Mutating a nanobody against a bacterial transcriptional regulator

The target was a transcriptional regulator from Pseudomonadota, possibly a single domain of it: MHLRTIWFASMQSLAEMLSDENRALLRVIADTKPDSISALAKTTGQKSGELRRTLKKMSNCGVVELQRGRNHLRPVAKAVEFRIVILDSG

The starting binder was a nanobody (VHH): DVQLQESGGGLVQAGGSLRLSCAASGSVSSISWMGWWRQAPGKEREFVARIERSGRIYLADSVKGRFTISIDSAENTLALQMNRLKPEDTAVYYCFAVSSGLYWGQGTQVTVSS

Backbone model:
């Protein structure tokens, strides 16, 4: 797995994105490789609308890629393990 | 790593009840989710229910009002109470857990006769 650097504007936004629930979701995506957001919703029991919003946020910061299929989006986990580095820069 | 062992499956008449159990061992403190999937012969596996570390519960629409999921954290044992069973509930039921990976047991057969 290649190193990826993701910047968060605050510790709050980092904690929201890398919450226990979101990290578990990334693991499920990586291990089951769902063919669509709808398939992932069925796998996790989550509603598709809420899941789509969560995945869009994850895609914007680079932890998920939403790949275009015929009539759907396929979520792909880009990272499942994280190292947190705090830089004190003025 | 997490090890999962299911029990409680069997044959029951439609309208009956069964209680499935799943004992978790190993790195149980790292588990984020535990739950149940099922797979009927010739069909895709199907989500049934899960419970998060926070206590939040998800149930498939097909089992809402009939199935109840719970966890005994002292025993690290997940339970699925299945009431008003229907023939379409017939499947192998798998306990699963999400932590550093996705883990599941060997499955327990549930057969509901009409």
């Amino acid at each position: 797995m290649h190193l990826r650097t993701i910047w968060f504007a605050s510790m709050q936004s980092l904690a929201e994105m890398l919450s226990d629930e979101n990290r578990a979701l990334l693991r499920v995506i990586a291990d089951t490789k769902p063919d669509s957001i709808s398939a992932l919703a069925k796998t996790t029991g989550q509603k598709s609308g809420e899941l789509r919003r969560t995945l869009k946020k994850m895609s914007n910061c680079g932890v998920v890629e939403l790949q275009r299929g015929r009539n759907h989006l396929r979520p792909v986990a880009k990272a499942v393990e994280f190292r947190i580095v705090i830089l004190d820069s003025g | 790593d997490v090890q999962l062992q299911e029990s409680g499956g069997g044959l029951v008449q439609a309208g009956g009840s069964l209680r499935l159990s799943c004992a978790a061992s190993g790195s149980v403190s790292s588990i984020s989710w535990m739950g149940w999937w099922r797979q009927a012969p010739g069909k895709e596996r199907e989500f049934v229910a899960r419970i998060e570390r926070s206590g939040r519960i998800y149930l498939a629409d097909s089992v809402k009002g009939r199935f109840t999921i719970s966890i005994d954290s002292a025993e690290n044992t997940l339970a699925l109470q299945m009431n008003r069973l229907k023939p379409e509930d017939t499947a192998v039921y798998y306990c699963f857990a999400v932590s550093s990976g996705l883990y599941w047991g060997q499955g327990t057969q549930v057969t509901v006769s009409s």

The site was mostly helical. One stretch of the target, from D20 to T32, carried the nonpolar A24, L25 and V28 among the charged D20, E21, R23, R27 and D31. A second ran from K42 to E50 and included a short loop at G45, Q46 and K47. Residues are numbered sequentially along each chain, without an antibody numbering scheme. All structures and binding outcomes here were computed, and none was measured. Each variant was compared with its parent, the best design up to that point, and every mutation was in the binder.

In simulations of the complex, the W33R variant was predicted to bind far less favorably than the parent. The CDR1 tryptophan had lain against target A24, L25, V28 and T44 while also touching and hydrogen bonding to E21. With arginine, the binder could not be placed reliably. Arginine might in principle pair with E21, but a flexible, charged chain is probably a poor substitute for a broad ring over a largely nonpolar patch.

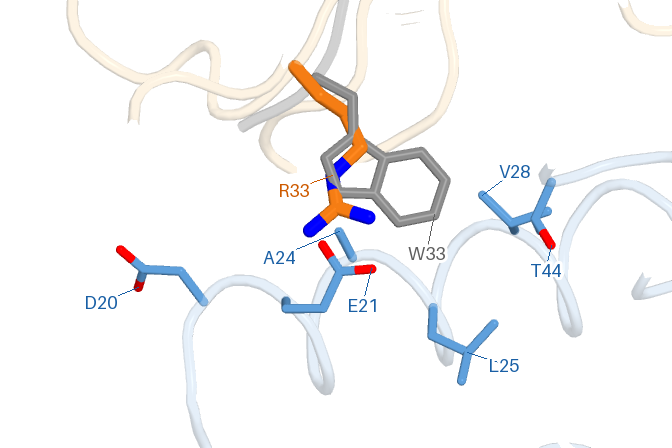
W33R laid onto the parent's pose near target E21, A24, L25, V28 and T44, with the old side chain in gray, the new one in orange and target residues in blue. Only one of the repeated predictions is pictured each time, with dashes for its possible hydrogen bonds; a bond that most other predictions lack is treated as absent in the text.

Introducing E52R was predicted to lower binding sharply. E52, in CDR2, sat close to target E21, so reversing its charge might have turned a repulsion into an attraction. Instead the model gave no dependable complex. Binder R50 already paired with E21, and another long cation may have crowded that arrangement.

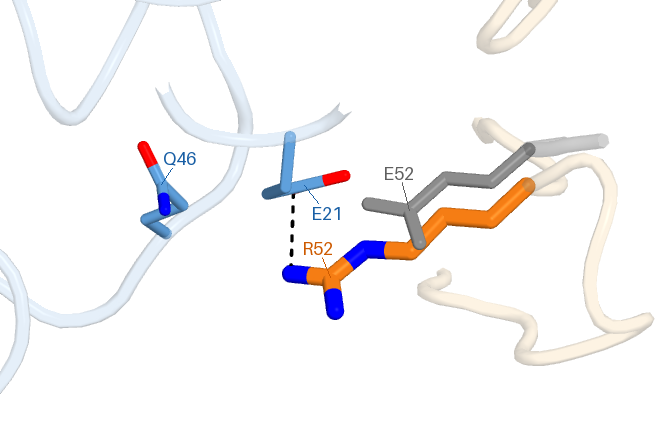
E52R with target E21 and Q46.

The variant carrying R56A and L102I looked like a worse binder than the parent in the predictions. R56, in CDR2, had only grazed target E50, and alanine made no lasting contact. L102, in CDR3, had rested against target D31 and hydrogen bonded to it through the backbone. Isoleucine touched V28 and D31 but lost that bond. Branching close to the main chain may have disturbed the geometry, although the two mutations could not be separated here.

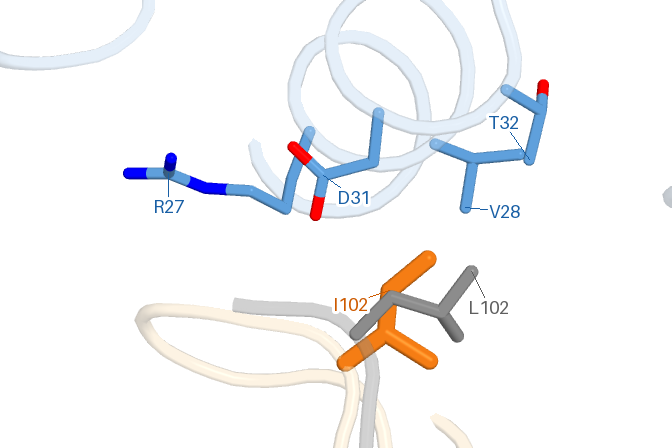
L102I with target R27, V28, D31 and T32.

R56I was likely a wash for predicted binding, and the parent was kept. Isoleucine gave up the faint contact with target E50 and made no steady one in its place. That this cost nothing evident pointed toward L102I in the previous variant, though alanine at 56 was never tested alone.

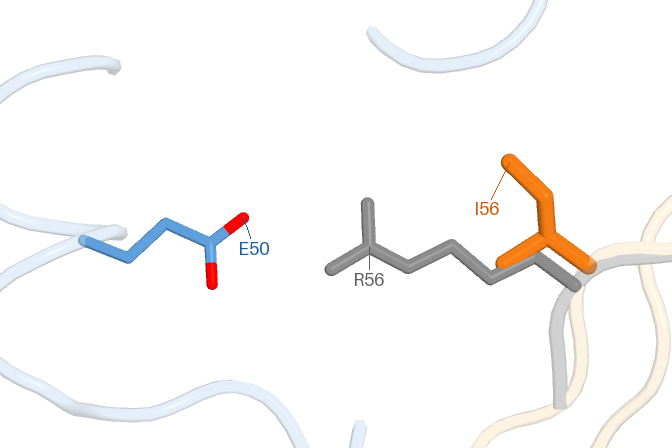
R56I with target E50.

The modelled W33V variant bound much less favorably than the parent, and its position on the target was uncertain. Valine kept the position hydrophobic, but it is too short to span the surface from target E21 to T44 and has no side-chain donor for E21. Hydrophobicity alone was apparently not enough.

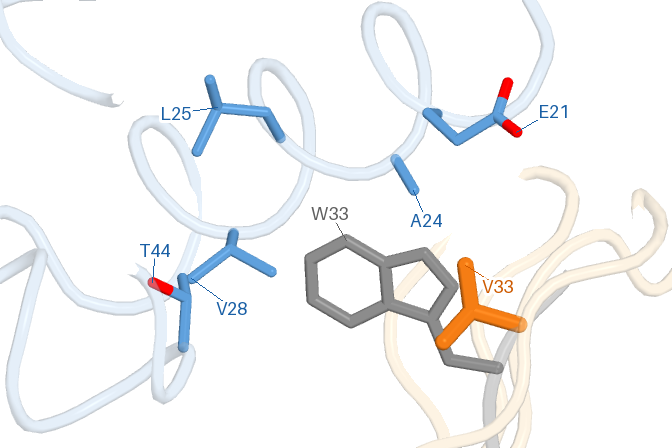
W33V with target E21, A24, L25, V28 and T44.

Introducing R50L lowered computed binding severely. This CDR2 arginine had formed a salt bridge with target E21 and a hydrogen bond to the backbone of T44, tying the two parts of the site together. Leucine can do neither, which plausibly explains why no well-defined complex emerged.

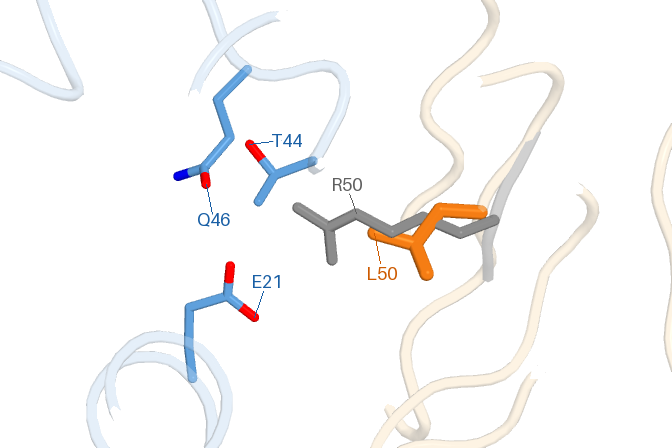
R50L laid onto the parent's pose, with target E21, T44 and Q46.

With V28T and G101S together, the variant looked like a better binder in the models, and it became the parent. Binder position 28, in CDR1, had no steady contact as either valine or threonine. In CDR3, G101 had merely brushed target R27 and D31, whereas serine hydrogen bonded to D31. A small hydroxyl group suits an exposed carboxylate, so this was the more obvious source of the gain, but neither mutation was tested alone.

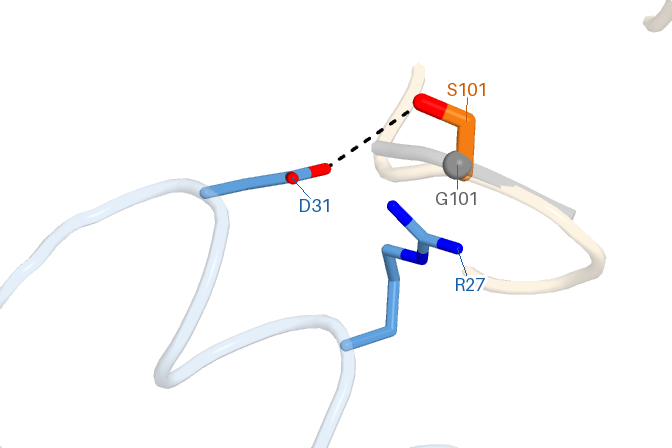
G101S with target R27 and D31.

Combining R53Y and S101D was likely a major setback for predicted binding. R53, in CDR2, had formed a salt bridge with target D20, and tyrosine kept no stable contact. Aspartate at 101 gained a salt bridge with target R27, but replaced the hydrogen bond to D31 with two negative charges side by side. Either mutation could have done the damage, and the new ion pair did not make up for it.

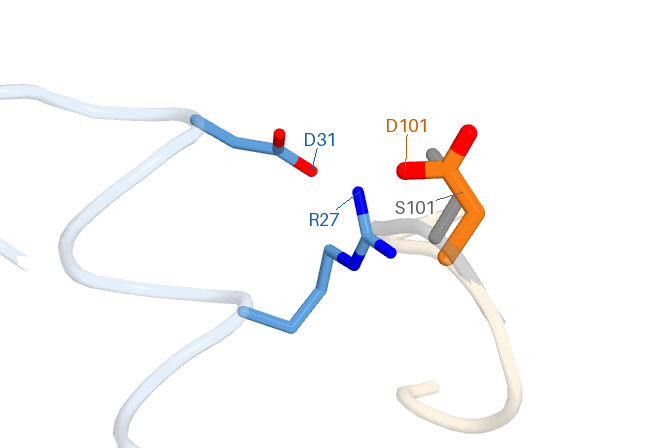
S101D with target R27 and D31.

In the simulated complex, the L102Y variant was expected to bind far less favorably than the parent. Leucine had supplied both side-chain contact and a backbone hydrogen bond at target D31, and with tyrosine the binder had no reliable placement. The backbone groups were still available, so I would infer that the shape of the side chain mattered for seating this end of CDR3.

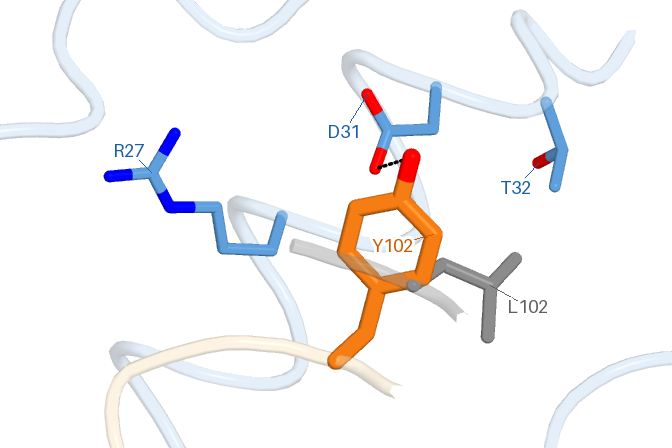
L102Y with target R27, D31 and T32.

Introducing S32T and L102R was predicted to reduce binding greatly. S32, in CDR1, had been only just within reach of target D20 and A24, while L102 lay against D31. Arginine looked a natural partner for that aspartate, yet the complex was too uncertain to assign contacts. This was consistent with a need for leucine's shape at 102, though the threonine may have contributed.

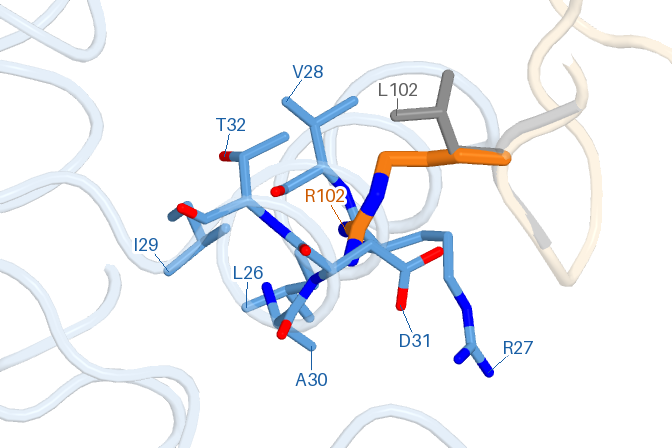
L102R laid onto the parent's pose, with target residues L26 through T32.

The Y58R variant looked like neither a better nor a worse binder by computation, and it was not carried forward. The CDR2 tyrosine had leaned against target Q46, and arginine exchanged that contact for salt bridges with E21 and E50. Charged groups pay to shed water when they pair, which may be why the exchange came out even.

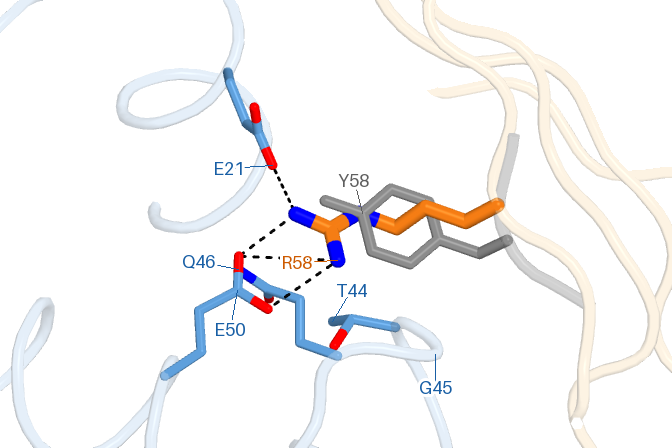
Y58R with target E21, T44, G45, Q46 and E50.

W33S with E52S was likely a large setback, according to the prediction. In this parent, W33 covered target A24, L25, V28 and T44, while E52 pressed against the like-charged E21. With both replaced by serine, no trustworthy complex formed. Given the earlier results at 33, losing the ring could have been enough, so the variant said little about serine at 52.

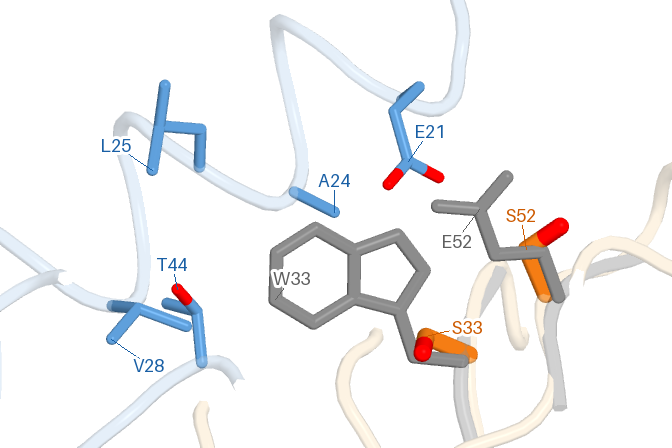
W33S and E52S with target E21, A24, L25, V28 and T44.

The variant with S32K and E52H was predicted to bind less favorably than the parent. Lysine reached target A24 more fully than serine had, but brought a positive charge close to R23. Histidine stayed against E21 without the glutamate's repulsion. Elsewhere, the salt bridge that binder R56 made with target E50 in this parent disappeared, as did the hydrogen bond from binder S101 to D31. The interface seemed to have shifted, and either mutation could have been responsible.

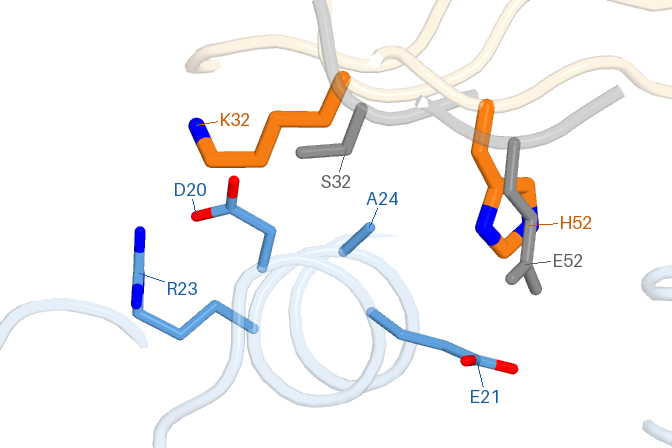
S32K and E52H with target D20, E21, R23 and A24.

Introducing V98P and L102F cut predicted binding steeply and left the binding mode unresolved. V98, in CDR3, had nestled against target A24, R27 and V28, and L102 against D31. Proline restricts the backbone and removes its amide hydrogen, while phenylalanine resembles the tyrosine already tried at 102. Both were plausible causes, and their shares remained unknown.

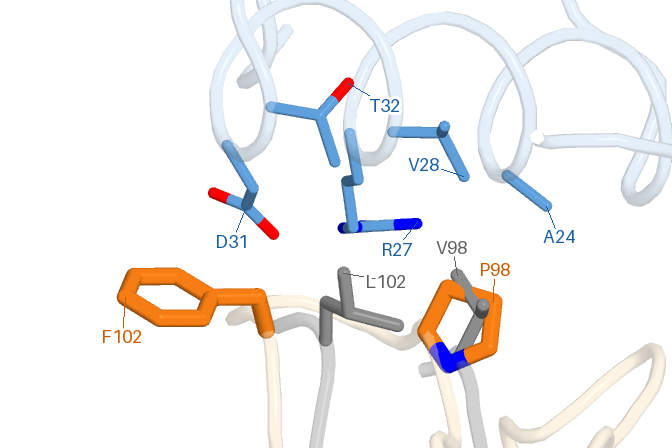
V98P and L102F with target A24, R27, V28, D31 and T32.

The E52G variant looked like a better binder in the calculations, and it became the new parent. Glycine made no steady contact, but it removed the carboxylate that had pressed against target E21, and binder Y58 gained a hydrogen bond to target E50. Arginine had also removed the negative charge and fared badly, so charge relief was probably only part of the story. The position seemed to benefit from being left empty, perhaps giving the neighbors of E21 room to settle.

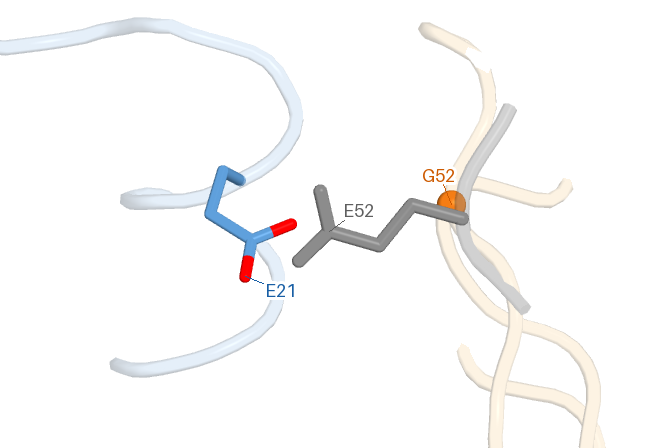
E52G with target E21.

W33S, now on its own, was likely a severe setback for modelled binding. The parent's tryptophan hydrogen bonded to target E21 and covered A24, L25, V28 and T44, whereas the serine variant could not be positioned with any certainty. Even with the repulsion at 52 gone, a small polar residue apparently could not stand in for the ring.

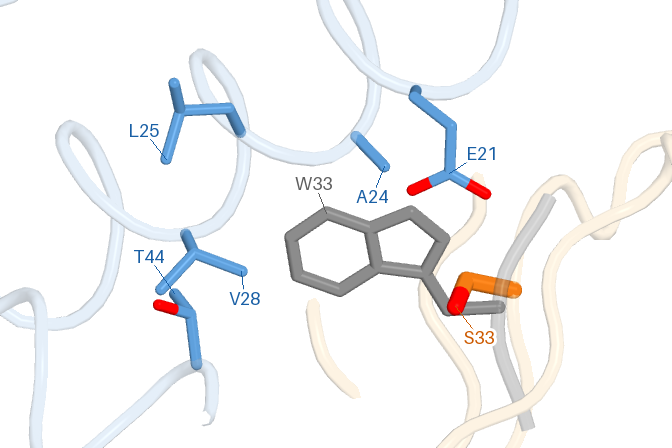
W33S with target E21, A24, L25, V28 and T44.

In the modelled complex, the S32L variant bound more favorably than the parent and replaced it. Where serine had only skimmed target D20 and A24, leucine settled against D20, R23 and A24. Binder R53 also came close to the like-charged R23, without cancelling the gain. Leucine probably helped by covering the alanine and the nonpolar parts of its charged neighbors while adding no charge itself. The threonine and lysine tried here had come with other mutations, so they offered no clean comparison.

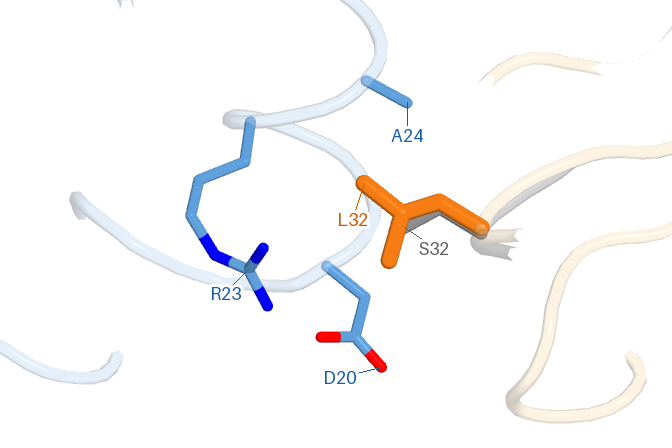
S32L with target D20, R23 and A24.

Introducing W33L was predicted to weaken binding greatly. This time the contacts could be read. Leucine retained only target A24, losing L25, V28, T44 and the hydrogen bond to E21. As with the other replacements at 33, the likely explanation was that it lacked the breadth of the indole ring and its well-placed NH.

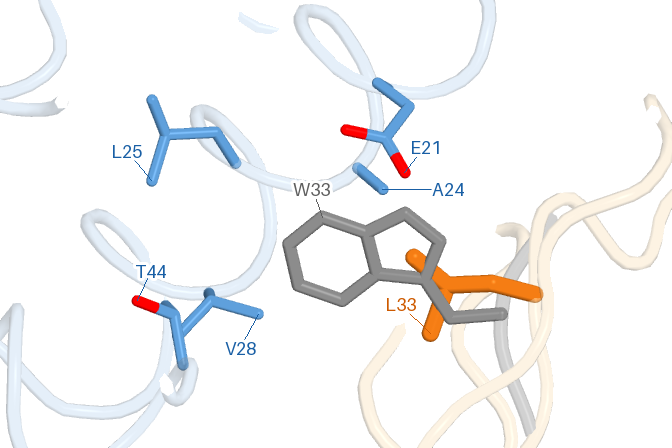
W33L with target E21, A24, L25, V28 and T44.

The R56N variant looked like neither a better nor a worse binder in the predictions, so the parent stayed. Arginine's salt bridge with target E50 gave way to a hydrogen bond from asparagine to E21. Together with the earlier isoleucine result, this suggested that position 56 contributed little on balance, even when it made a respectable contact.

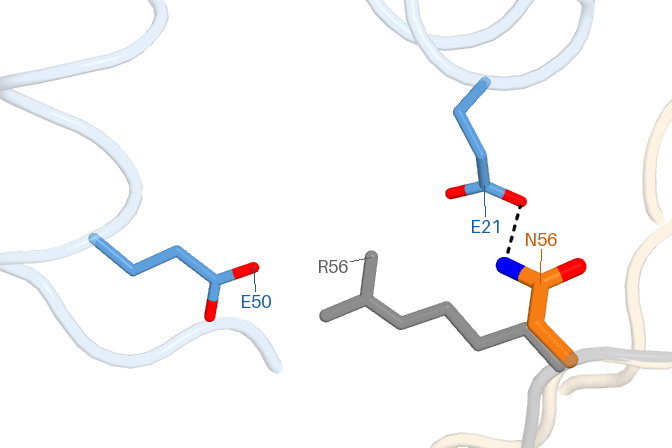
R56N with target E21 and E50.

The best design overall carried V28T, S32L, E52G and G101S. It was predicted to bind far better than the starting nanobody, with moderate confidence in the modelled interface. Its sequence was: DVQLQESGGGLVQAGGSLRLSCAASGSTSSILWMGWWRQAPGKEREFVARIGRSGRIYLADSVKGRFTISIDSAENTLALQMNRLKPEDTAVYYCFAVSSSLYWGQGTQVTVSS

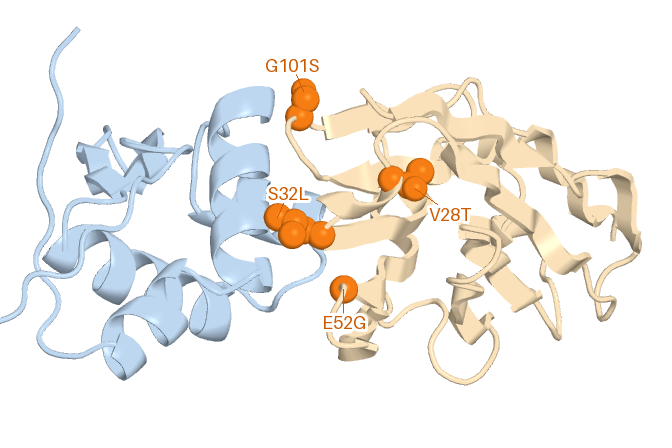
The whole final complex, with the target in pale blue, the binder in pale orange and the side chains that differ from the start as orange spheres.

For this target, the predictions favored a center built on binder W33 and R50. Tryptophan covered target A24, L25, V28 and T44 and hydrogen bonded to E21, while arginine bridged E21 and the T44 backbone. Every replacement tried at either position was heavily penalized. Beside them, the models preferred glycine at binder 52, leaving space near E21, and leucine at 32, lying against target D20, R23 and A24.

Around target D31, the predictions favored leucine at binder 102, with its backbone hydrogen bond, and a small neutral donor at 101, although that serine was only tested together with V28T. Binder V98 lay against target A24, R27 and V28, the S100 backbone bonded to R27, and R53 paired with D20. In the framework, W37 and F47 met the target's T43 to G45 stretch and D61 paired with K47. None of these supporting residues was mutated alone, so the case for keeping them rested mainly on their contacts. Binder positions 56 and 58 were more forgiving.

The computed outcomes argued against shrinking W33, removing the charge at 50, putting glutamate or arginine at 52, or placing an aromatic ring at 102. More tentatively, they discouraged like charges next to target R23 and D31. Adding a potential salt bridge never improved predicted binding in these variants, and the gains came with close nonpolar contact, a small hydrogen-bond donor and the removal of an ill-placed side chain.